# Designing a minibinder against a DUF4304 domain-containing protein

The target is a DUF4304 domain-containing protein from Actinomycetes.

Target sequence: MTCSSRMAVGADVHAWGTWGGPGRERHATDRAHRGDTRPLSCQSVVVTAQTALKQALRDTFGHDARRHGYKGSAPTWRKASAQGDWAIVNVQSASWSSSERLRCVVNISVAPEPWLRWQSHLLGAAMPKNVTEHLGLFRDRVHPAGSPPGADAWWEVTDEASAARTVAGIAEQLELGVWTQLDELLTPSGMLRTVRANNLGHIHGEAHEVFFARAEALLLMDAGESARLETCLARALDGVIPTQRANAEAFDRWVRVQAAG

Starting binder: SKREEVRDVARRVVEIARRQDERAVSEIAALVSGLVEKFAGDIEDDEEVRDIYKAMMRYLQTGGDAKAADRIASLLD

Modelled complex:
Amino acid sequence: MTCSSRMAVGADVHAWGTWGGPGRERHATDRAHRGDTRPLSCQSVVVTAQTALKQALRDTFGHDARRHGYKGSAPTWRKASAQGDWAIVNVQSASWSSSERLRCVVNISVAPEPWLRWQSHLLGAAMPKNVTEHLGLFRDRVHPAGSPPGADAWWEVTDEASAARTVAGIAEQLELGVWTQLDELLTPSGMLRTVRANNLGHIHGEAHEVFFARAEALLLMDAGESARLETCLARALDGVIPTQRANAEAFDRWVRVQAAG
Amino acid sequence: SKREEVRDVARRVVEIARRQDERAVSEIAALVSGLVEKFAGDIEDDEEVRDIYKAMMRYLQTGGDAKAADRIASLLD
């Protein structure tokens, strides 16, 4: 499998679940009876799975990311294009991880400047200073080698050795063409081609015609008014349900202003 | 606290989204904008806060998708 045959992420599967996972870990309750009085210097603890992962990312993966032009540090690296588009690589830890067992996955994302501009307009806010993977138009995950298609498989870290293997595995998966894919998506033509192929990665799940039409409209608007832009805007309006109409009309008006400008 | 404040806003967001009227997206955008302005770069520090924020942003990105609204509600349980 190549990087182009991305592991499907079941967006309709609630892998996140209801967060609030209370202490599933038992604790040693009988210490009160033993009179444990060891000095604080004897309280050096086993390196946590989170610390082991963070150190392994810093020691090796950070160099890989910098080699590909990314800036930042664990857990997030970012690369900007000259036109203000962003590519993001993020190592996400599962919310149900423990100090002894952490699971992680890689999120990849590309946020074109026009997409960020619309989101900033919708929020009435300035353009984000630090673009996170959740703001991306293209969003996907990278999973361990050998993961079944569509499975939401994650790496598992329990110690320094498994952290090193995990980070090596991440690096191997990204070198299989993911770095190249992200660079292509950082170009206007690469992003537009991907939108027109109805492929914005697997995180969006069952993205609808309206979502793709809006994405294409945003990518076309700065080139000015055009018949193709009109087609995208018509598709975006025609595809909404009545309760979404006001937002869809606001989007349409805003894009037309950008194109006239 | 930041966590309590974000949860309170998220409850309000779910209430608005469930009315399913044409103003829901703009009203929710205003609430989310207020959180972003107040907490800026700190919204990513807490995993629960981050997950709630992501779900609210997904609702806005989709133009008011009902599944996204249900996701926000599930994070508050």

Every structure and binding effect described here is a computational prediction, not a measurement.

## The binder's periphery and second helix

Round 1. How would binding shift if the binder took on arginine in place of Glu48 and isoleucine in place of Arg71?

Result: It would likely weaken greatly. Neither original residue makes steady contact with the target, yet the variant has no reliable bound position. Lost contacts cannot explain this, and the starting design stays.

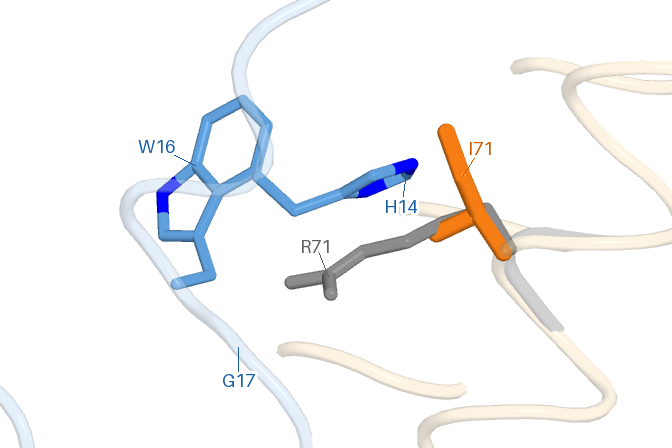
Isoleucine in place of Arg71 with target His14, Trp16 and Gly17; close-ups show old side chains in gray, new ones in orange and target residues in blue. Only one of the repeated predictions is pictured each time, with dashes for its possible hydrogen bonds; a bond that most other predictions lack is treated as absent in the text.

Round 2. Is the binder worse with glycine in place of Gln20 and lysine in place of Asp45?

Result: No, it is predicted to bind better, and both mutations are kept. Binder position 20, in a loop, grazes target Thr243 before and after, while position 45, in the third helix, has no steady partner. The binder repositions, perhaps through added loop flexibility or the charge reversal, but the contacts reveal no cause.

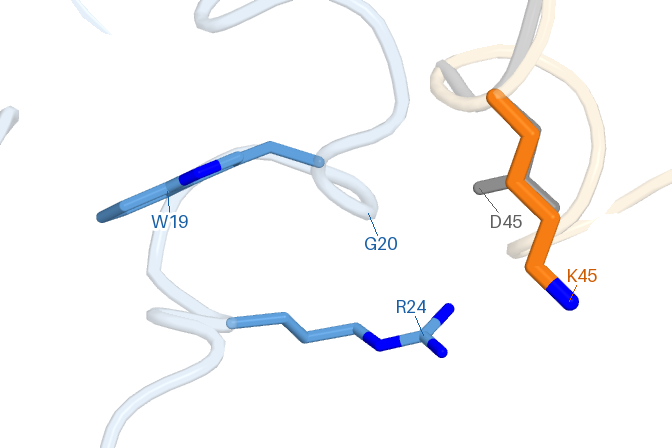
Lysine in place of Asp45, with target Trp19, Gly20 and Arg24.

Round 3. Is binding preserved with serine in place of the binder's Asp21 and leucine in place of its Val25?

Result: No, predicted binding is sharply reduced, and the round 2 design stands. Position 21 still brushes target Thr243, and leucine rests on target Asn247 as valine does. However, the binder shifts, bringing its Arg58 near the target's Arg139. Repulsion between these positive charges may outweigh new hydrogen bonds to target Ile203 and Gln244.

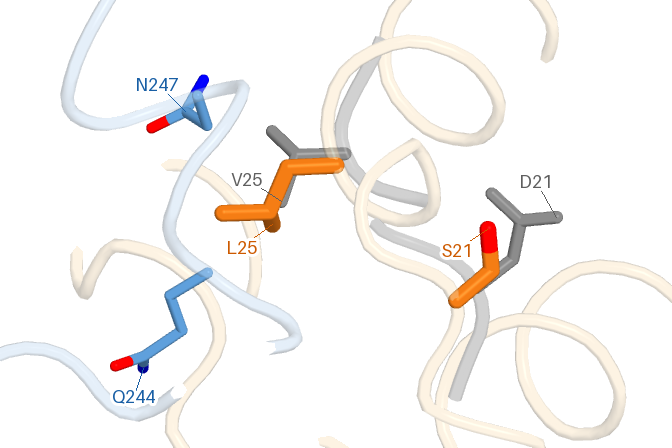
Serine in place of Asp21 and leucine in place of Val25, with target Gln244 and Asn247.

Round 4. Would a binder with isoleucine in place of Ala29 and serine in place of Gly63 beat the best design so far?

Result: Probably not; it would fall far short, so both mutations are dropped. Ala29, in the second helix, sits against target Leu122, and the loop residue Gly63 skims target Arg214, Gln244 and Asn247. With both enlarged, no convincing complex emerges, which suggests that at least one site needs a small residue.

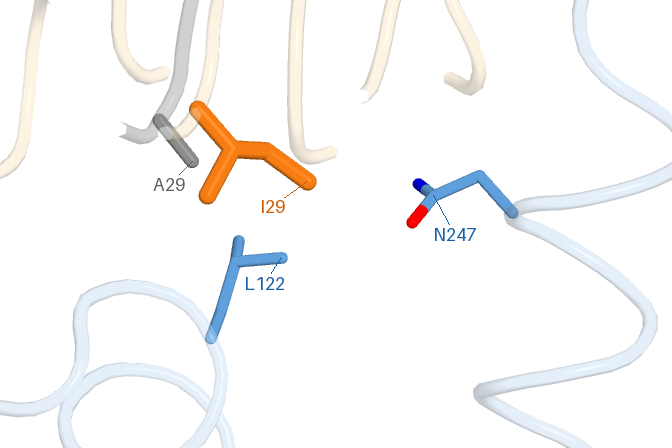
Isoleucine in place of Ala29, with target Leu122 and Asn247.

## The fourth helix and its surroundings

Round 5. Are glutamate in place of the binder's Gly64 and glutamine in place of its Asp65 likely to hurt the interaction?

Result: Yes, they likely hurt it badly, and neither is kept. Both original loop residues lightly touch target Gln244, and Asp65 also reaches target His208. The variant's placement is uncertain. Glycine permits backbone angles that glutamate disfavors, so the loop may lose its shape.

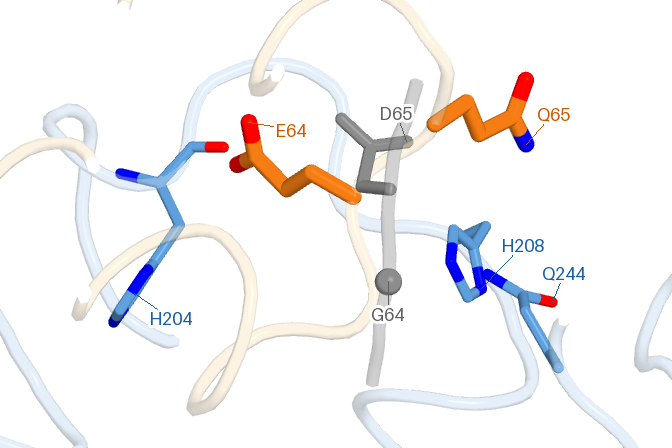
Glutamate in place of Gly64 and glutamine in place of Asp65, with target His204, His208 and Gln244.

Round 6. How would binding shift with phenylalanine in place of the binder's Gly41 and asparagine in place of its Gln61?

Result: It would likely weaken a great deal, so both are set aside. Gly41 has no steady partner. Gln61, in the fourth helix, lies against target Trp115 and Gln119 and hydrogen bonds to Gln119 and the backbone of target His134. The variant finds no dependable fit. Asparagine keeps the amide but may be too short to reach, although the phenylalanine could also be responsible.

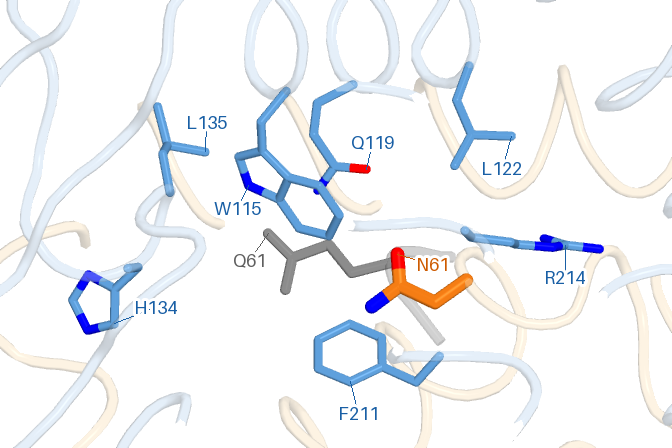
Asparagine in place of Gln61, with target residues including Trp115, Gln119 and His134.

Round 7. Is the binder worse with threonine in place of Glu44 and histidine in place of Asp77?

Result: No, it is expected to bind about the same, and the round 2 design remains. Threonine gives up the faint contacts of Glu44 with target His14 and His134, while the chain's end stays free of steady contact. The binder moves, and its Asp65 gains a hydrogen bond to target His208. Neither replaced acid appears essential.

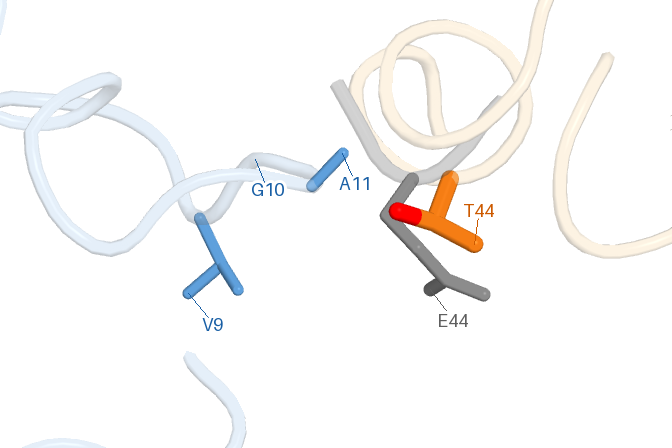
Threonine in place of Glu44, with target Val9, Gly10 and Ala11.

Round 8. Is binding preserved with glutamate in place of the binder's Asp21 and alanine in place of its Lys54?

Result: No, predicted binding is reduced, and both mutations are discarded. Position 21 still grazes target Thr243. Alanine keeps contact with target His134 but cannot form the salt bridge that Lys54 makes with target Glu133. As the binder shifts, its Arg50 meets His134 and its Arg58 loses a hydrogen bond to the backbone of target His204. These polar losses may contribute together.

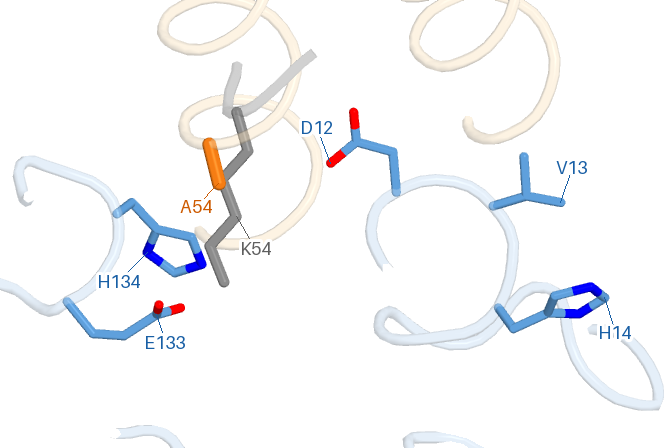
Alanine in place of Lys54, with target residues including Glu133 and His134.

Round 9. Would a binder with leucine in place of Asp65 and lysine in place of Ser74 beat the best design so far?

Result: Probably not; they would be even, so nothing is carried forward. Leucine keeps a light touch on target Gln244 but leaves His208, and position 74 has no steady partner either way. The hydrogen bonds to target Ile203 and Gln244 seen in round 3 reappear without a net benefit. Asp65 seems replaceable, which points toward Gly64 as the sensitive residue in round 5.

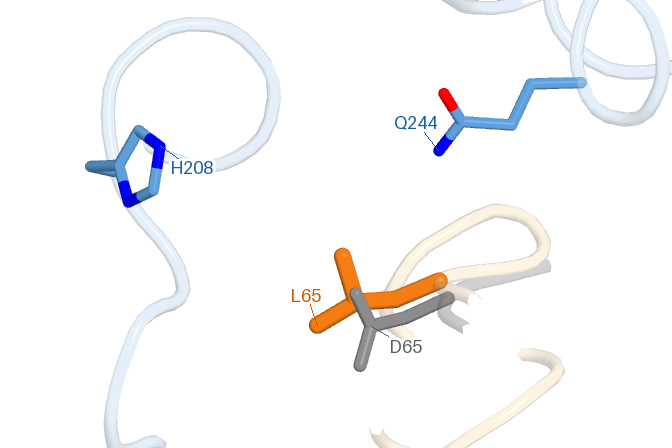
Leucine in place of Asp65, with target His208 and Gln244.

Round 10. Are valine in place of the binder's Gln61 and phenylalanine in place of its Asp77 likely to hurt the interaction?

Result: Yes, they likely hurt it severely, and both are rejected. The variant cannot be placed with confidence. Asp77 has no steady contact and tolerates histidine in round 7, so position 61 is the stronger suspect. Valine's short, nonpolar side chain cannot supply glutamine's hydrogen bonds to target Gln119 and His134.

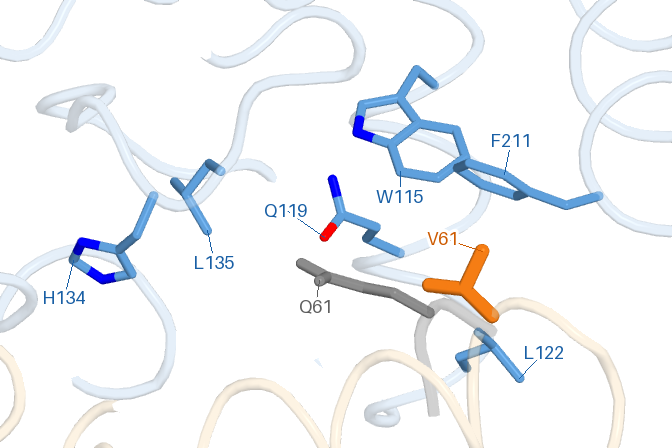
Valine in place of Gln61, with target residues including Trp115, Gln119 and His134.

Round 11. How would binding shift with methionine in place of the binder's Ser33 and glutamine in place of its Arg50?

Result: It would probably not shift, and the round 2 design stays. Ser33 contacts target Leu123 and hydrogen bonds to its backbone, whereas methionine rests on target Ala125. Gln50 reaches target Val13, where arginine has no steady partner. Salt bridges from binder Lys54 and Lys67 to target Glu133 and Glu206 disappear. The new packing may compensate, so the Lys54 bridge seems dispensable in some arrangements.

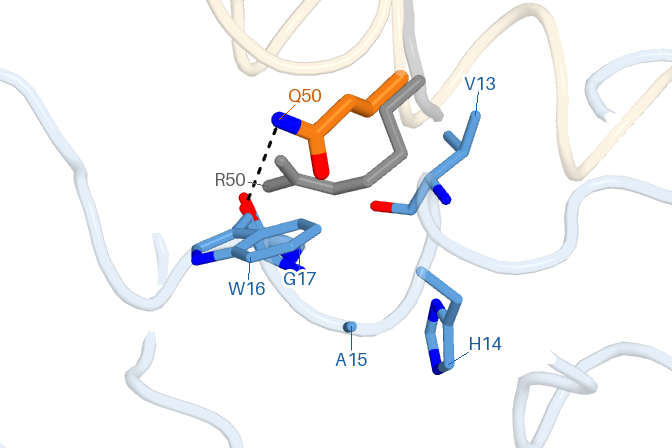
Glutamine in place of Arg50, with the target stretch from Val13 to Gly17.

Round 12. Is the binder worse with tryptophan in place of both Met57 and Gln61?

Result: Yes, it is predicted to bind far worse, and neither mutation is kept. Met57 nestles against target Leu123, one helical turn from Gln61 and its hydrogen bonds. No trustworthy arrangement emerges for the variant. Two large, rigid rings probably overcrowd this face and fail to reproduce glutamine's bonding.

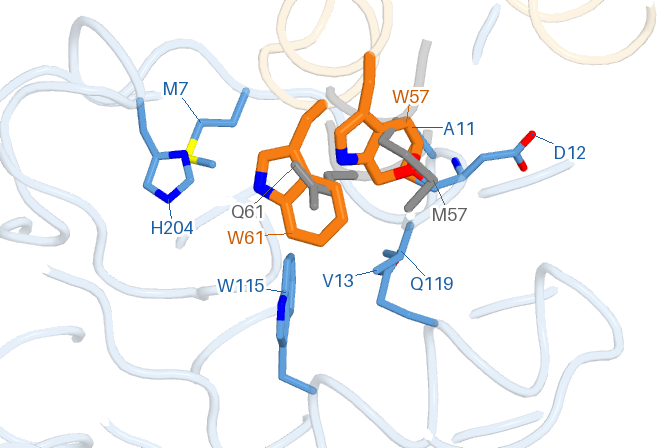
Tryptophan in place of Met57 and Gln61, with target residues including Trp115, Gln119 and His204.

## The flanks of the interface

Round 13. Is binding preserved with aspartate in place of the binder's Glu22 and leucine in place of its Glu44?

Result: Preserved and improved, according to the prediction, so both mutations are carried forward. The shorter Asp22 keeps contact with target Ala246 and adds Thr243. Leu44 lightly touches target Thr132 and His134, where glutamate brushes His14 and His134. The binder shifts, and its Met57 also meets His134. Closer nonpolar packing around that ring may help, though neither mutation is tested alone.

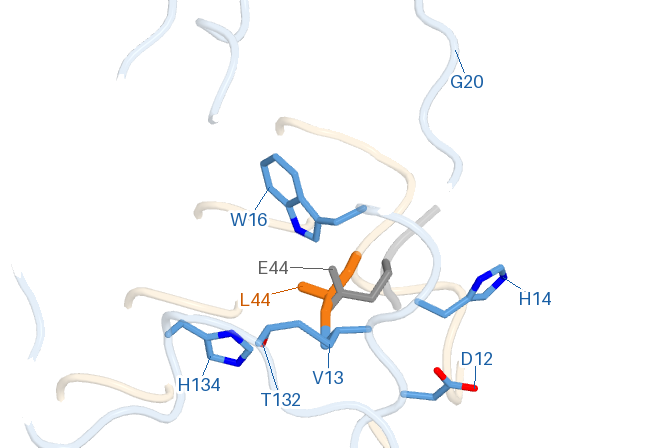
Leucine in place of Glu44, with target residues including His14, Thr132 and His134.

Round 14. Would a binder with glutamate in place of Lys45 and leucine in place of Arg58 beat the best design so far?

Result: Probably not; it would fall far short, leaving the round 13 design ahead. In that design, Lys45 grazes target Trp19 and Arg58 lies against target His204. The variant has no credible bound position. Losing arginine's reach and hydrogen-bonding ability could explain this, as could restoring a negative charge at position 45.

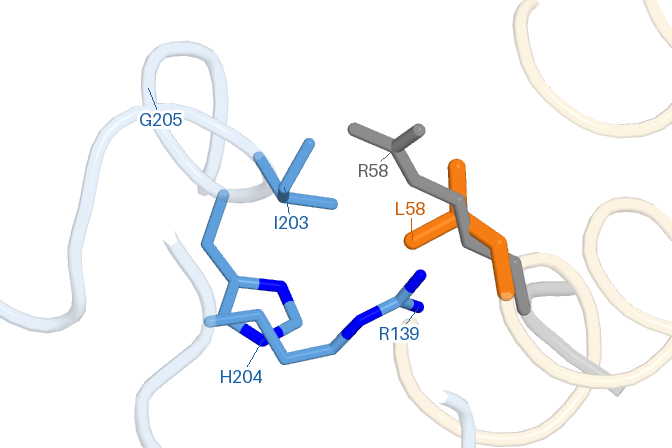
Leucine in place of Arg58, with target Arg139, Ile203, His204 and Gly205.

Round 15. Are arginine in place of the binder's Glu47 and valine in place of its Arg71 likely to hurt the interaction?

Result: No, they are expected to help, and both are kept. Arg47, in a loop, retains glutamate's contact with target Ser95 and adds a hydrogen bond to the backbone of target Ala94. With the binder repositioned, its Arg50 bonds to the backbone of target Ser93. Arginine is a good donor for exposed backbone carbonyls, which may explain the gain. Position 71 still has no steady partner, and its tolerance of valine hints that Arg48 causes the loss in round 1.

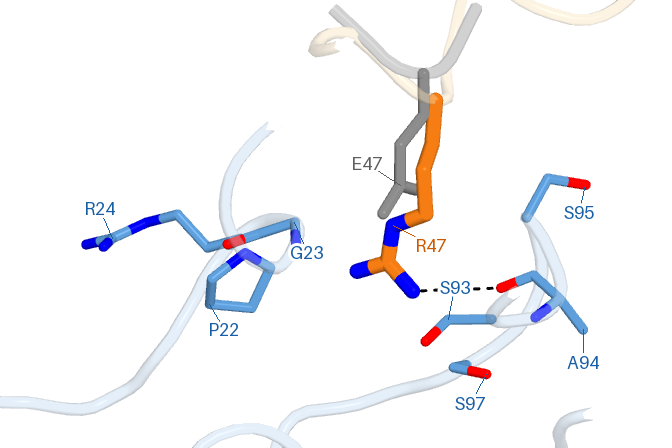
Arginine in place of Glu47, with target residues including Ser93, Ala94 and Ser95.

## What the target wants

The best design overall comes from round 15. It carries Gly20, Asp22, Leu44, Lys45, Arg47 and Val71, has a confidently modelled interface, and is predicted to bind far better than the start.

Final binder: SKREEVRDVARRVVEIARRGDDRAVSEIAALVSGLVEKFAGDILKDREVRDIYKAMMRYLQTGGDAKAADVIASLLD

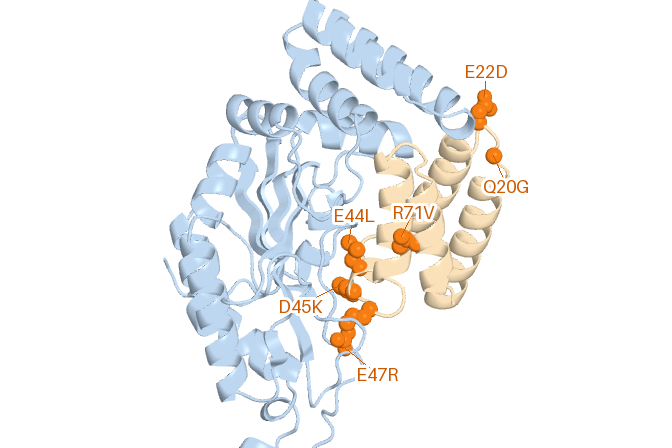
The final complex, with the target pale blue, the binder pale orange and side chains that differ from the start as orange spheres.

The predictions favor keeping the center of the interface intact. Binder Gln61 has the length and polarity to bond with target Gln119 and His134 while resting on Trp115, and every variant replacing it fares far worse, though always alongside another mutation. Binder Arg58 offers a long hydrogen-bond donor to target His204, and Lys54 a positive partner to Glu133. Target Leu122 and Leu123 are met by the binder's small Ala29 and Ser33 and nonpolar Val32 and Met57.

On the flanks, the predictions favor fewer acids across binder positions 44 to 47: leucine against target His134, lysine along Trp19 and Gly20, and arginine, together with Arg50, bonding to the backbone of Ser93 and Ala94. On the other side, the binder's short Asp22 and Val25 suit target Ala246 and Asn247.

Within the limits of paired mutations, the predictions argue against extra bulk at binder positions 25, 29 and 57, replacing Gly63 or Gly64, arginine at position 48, and shifts that push binder Arg58 toward target Arg139.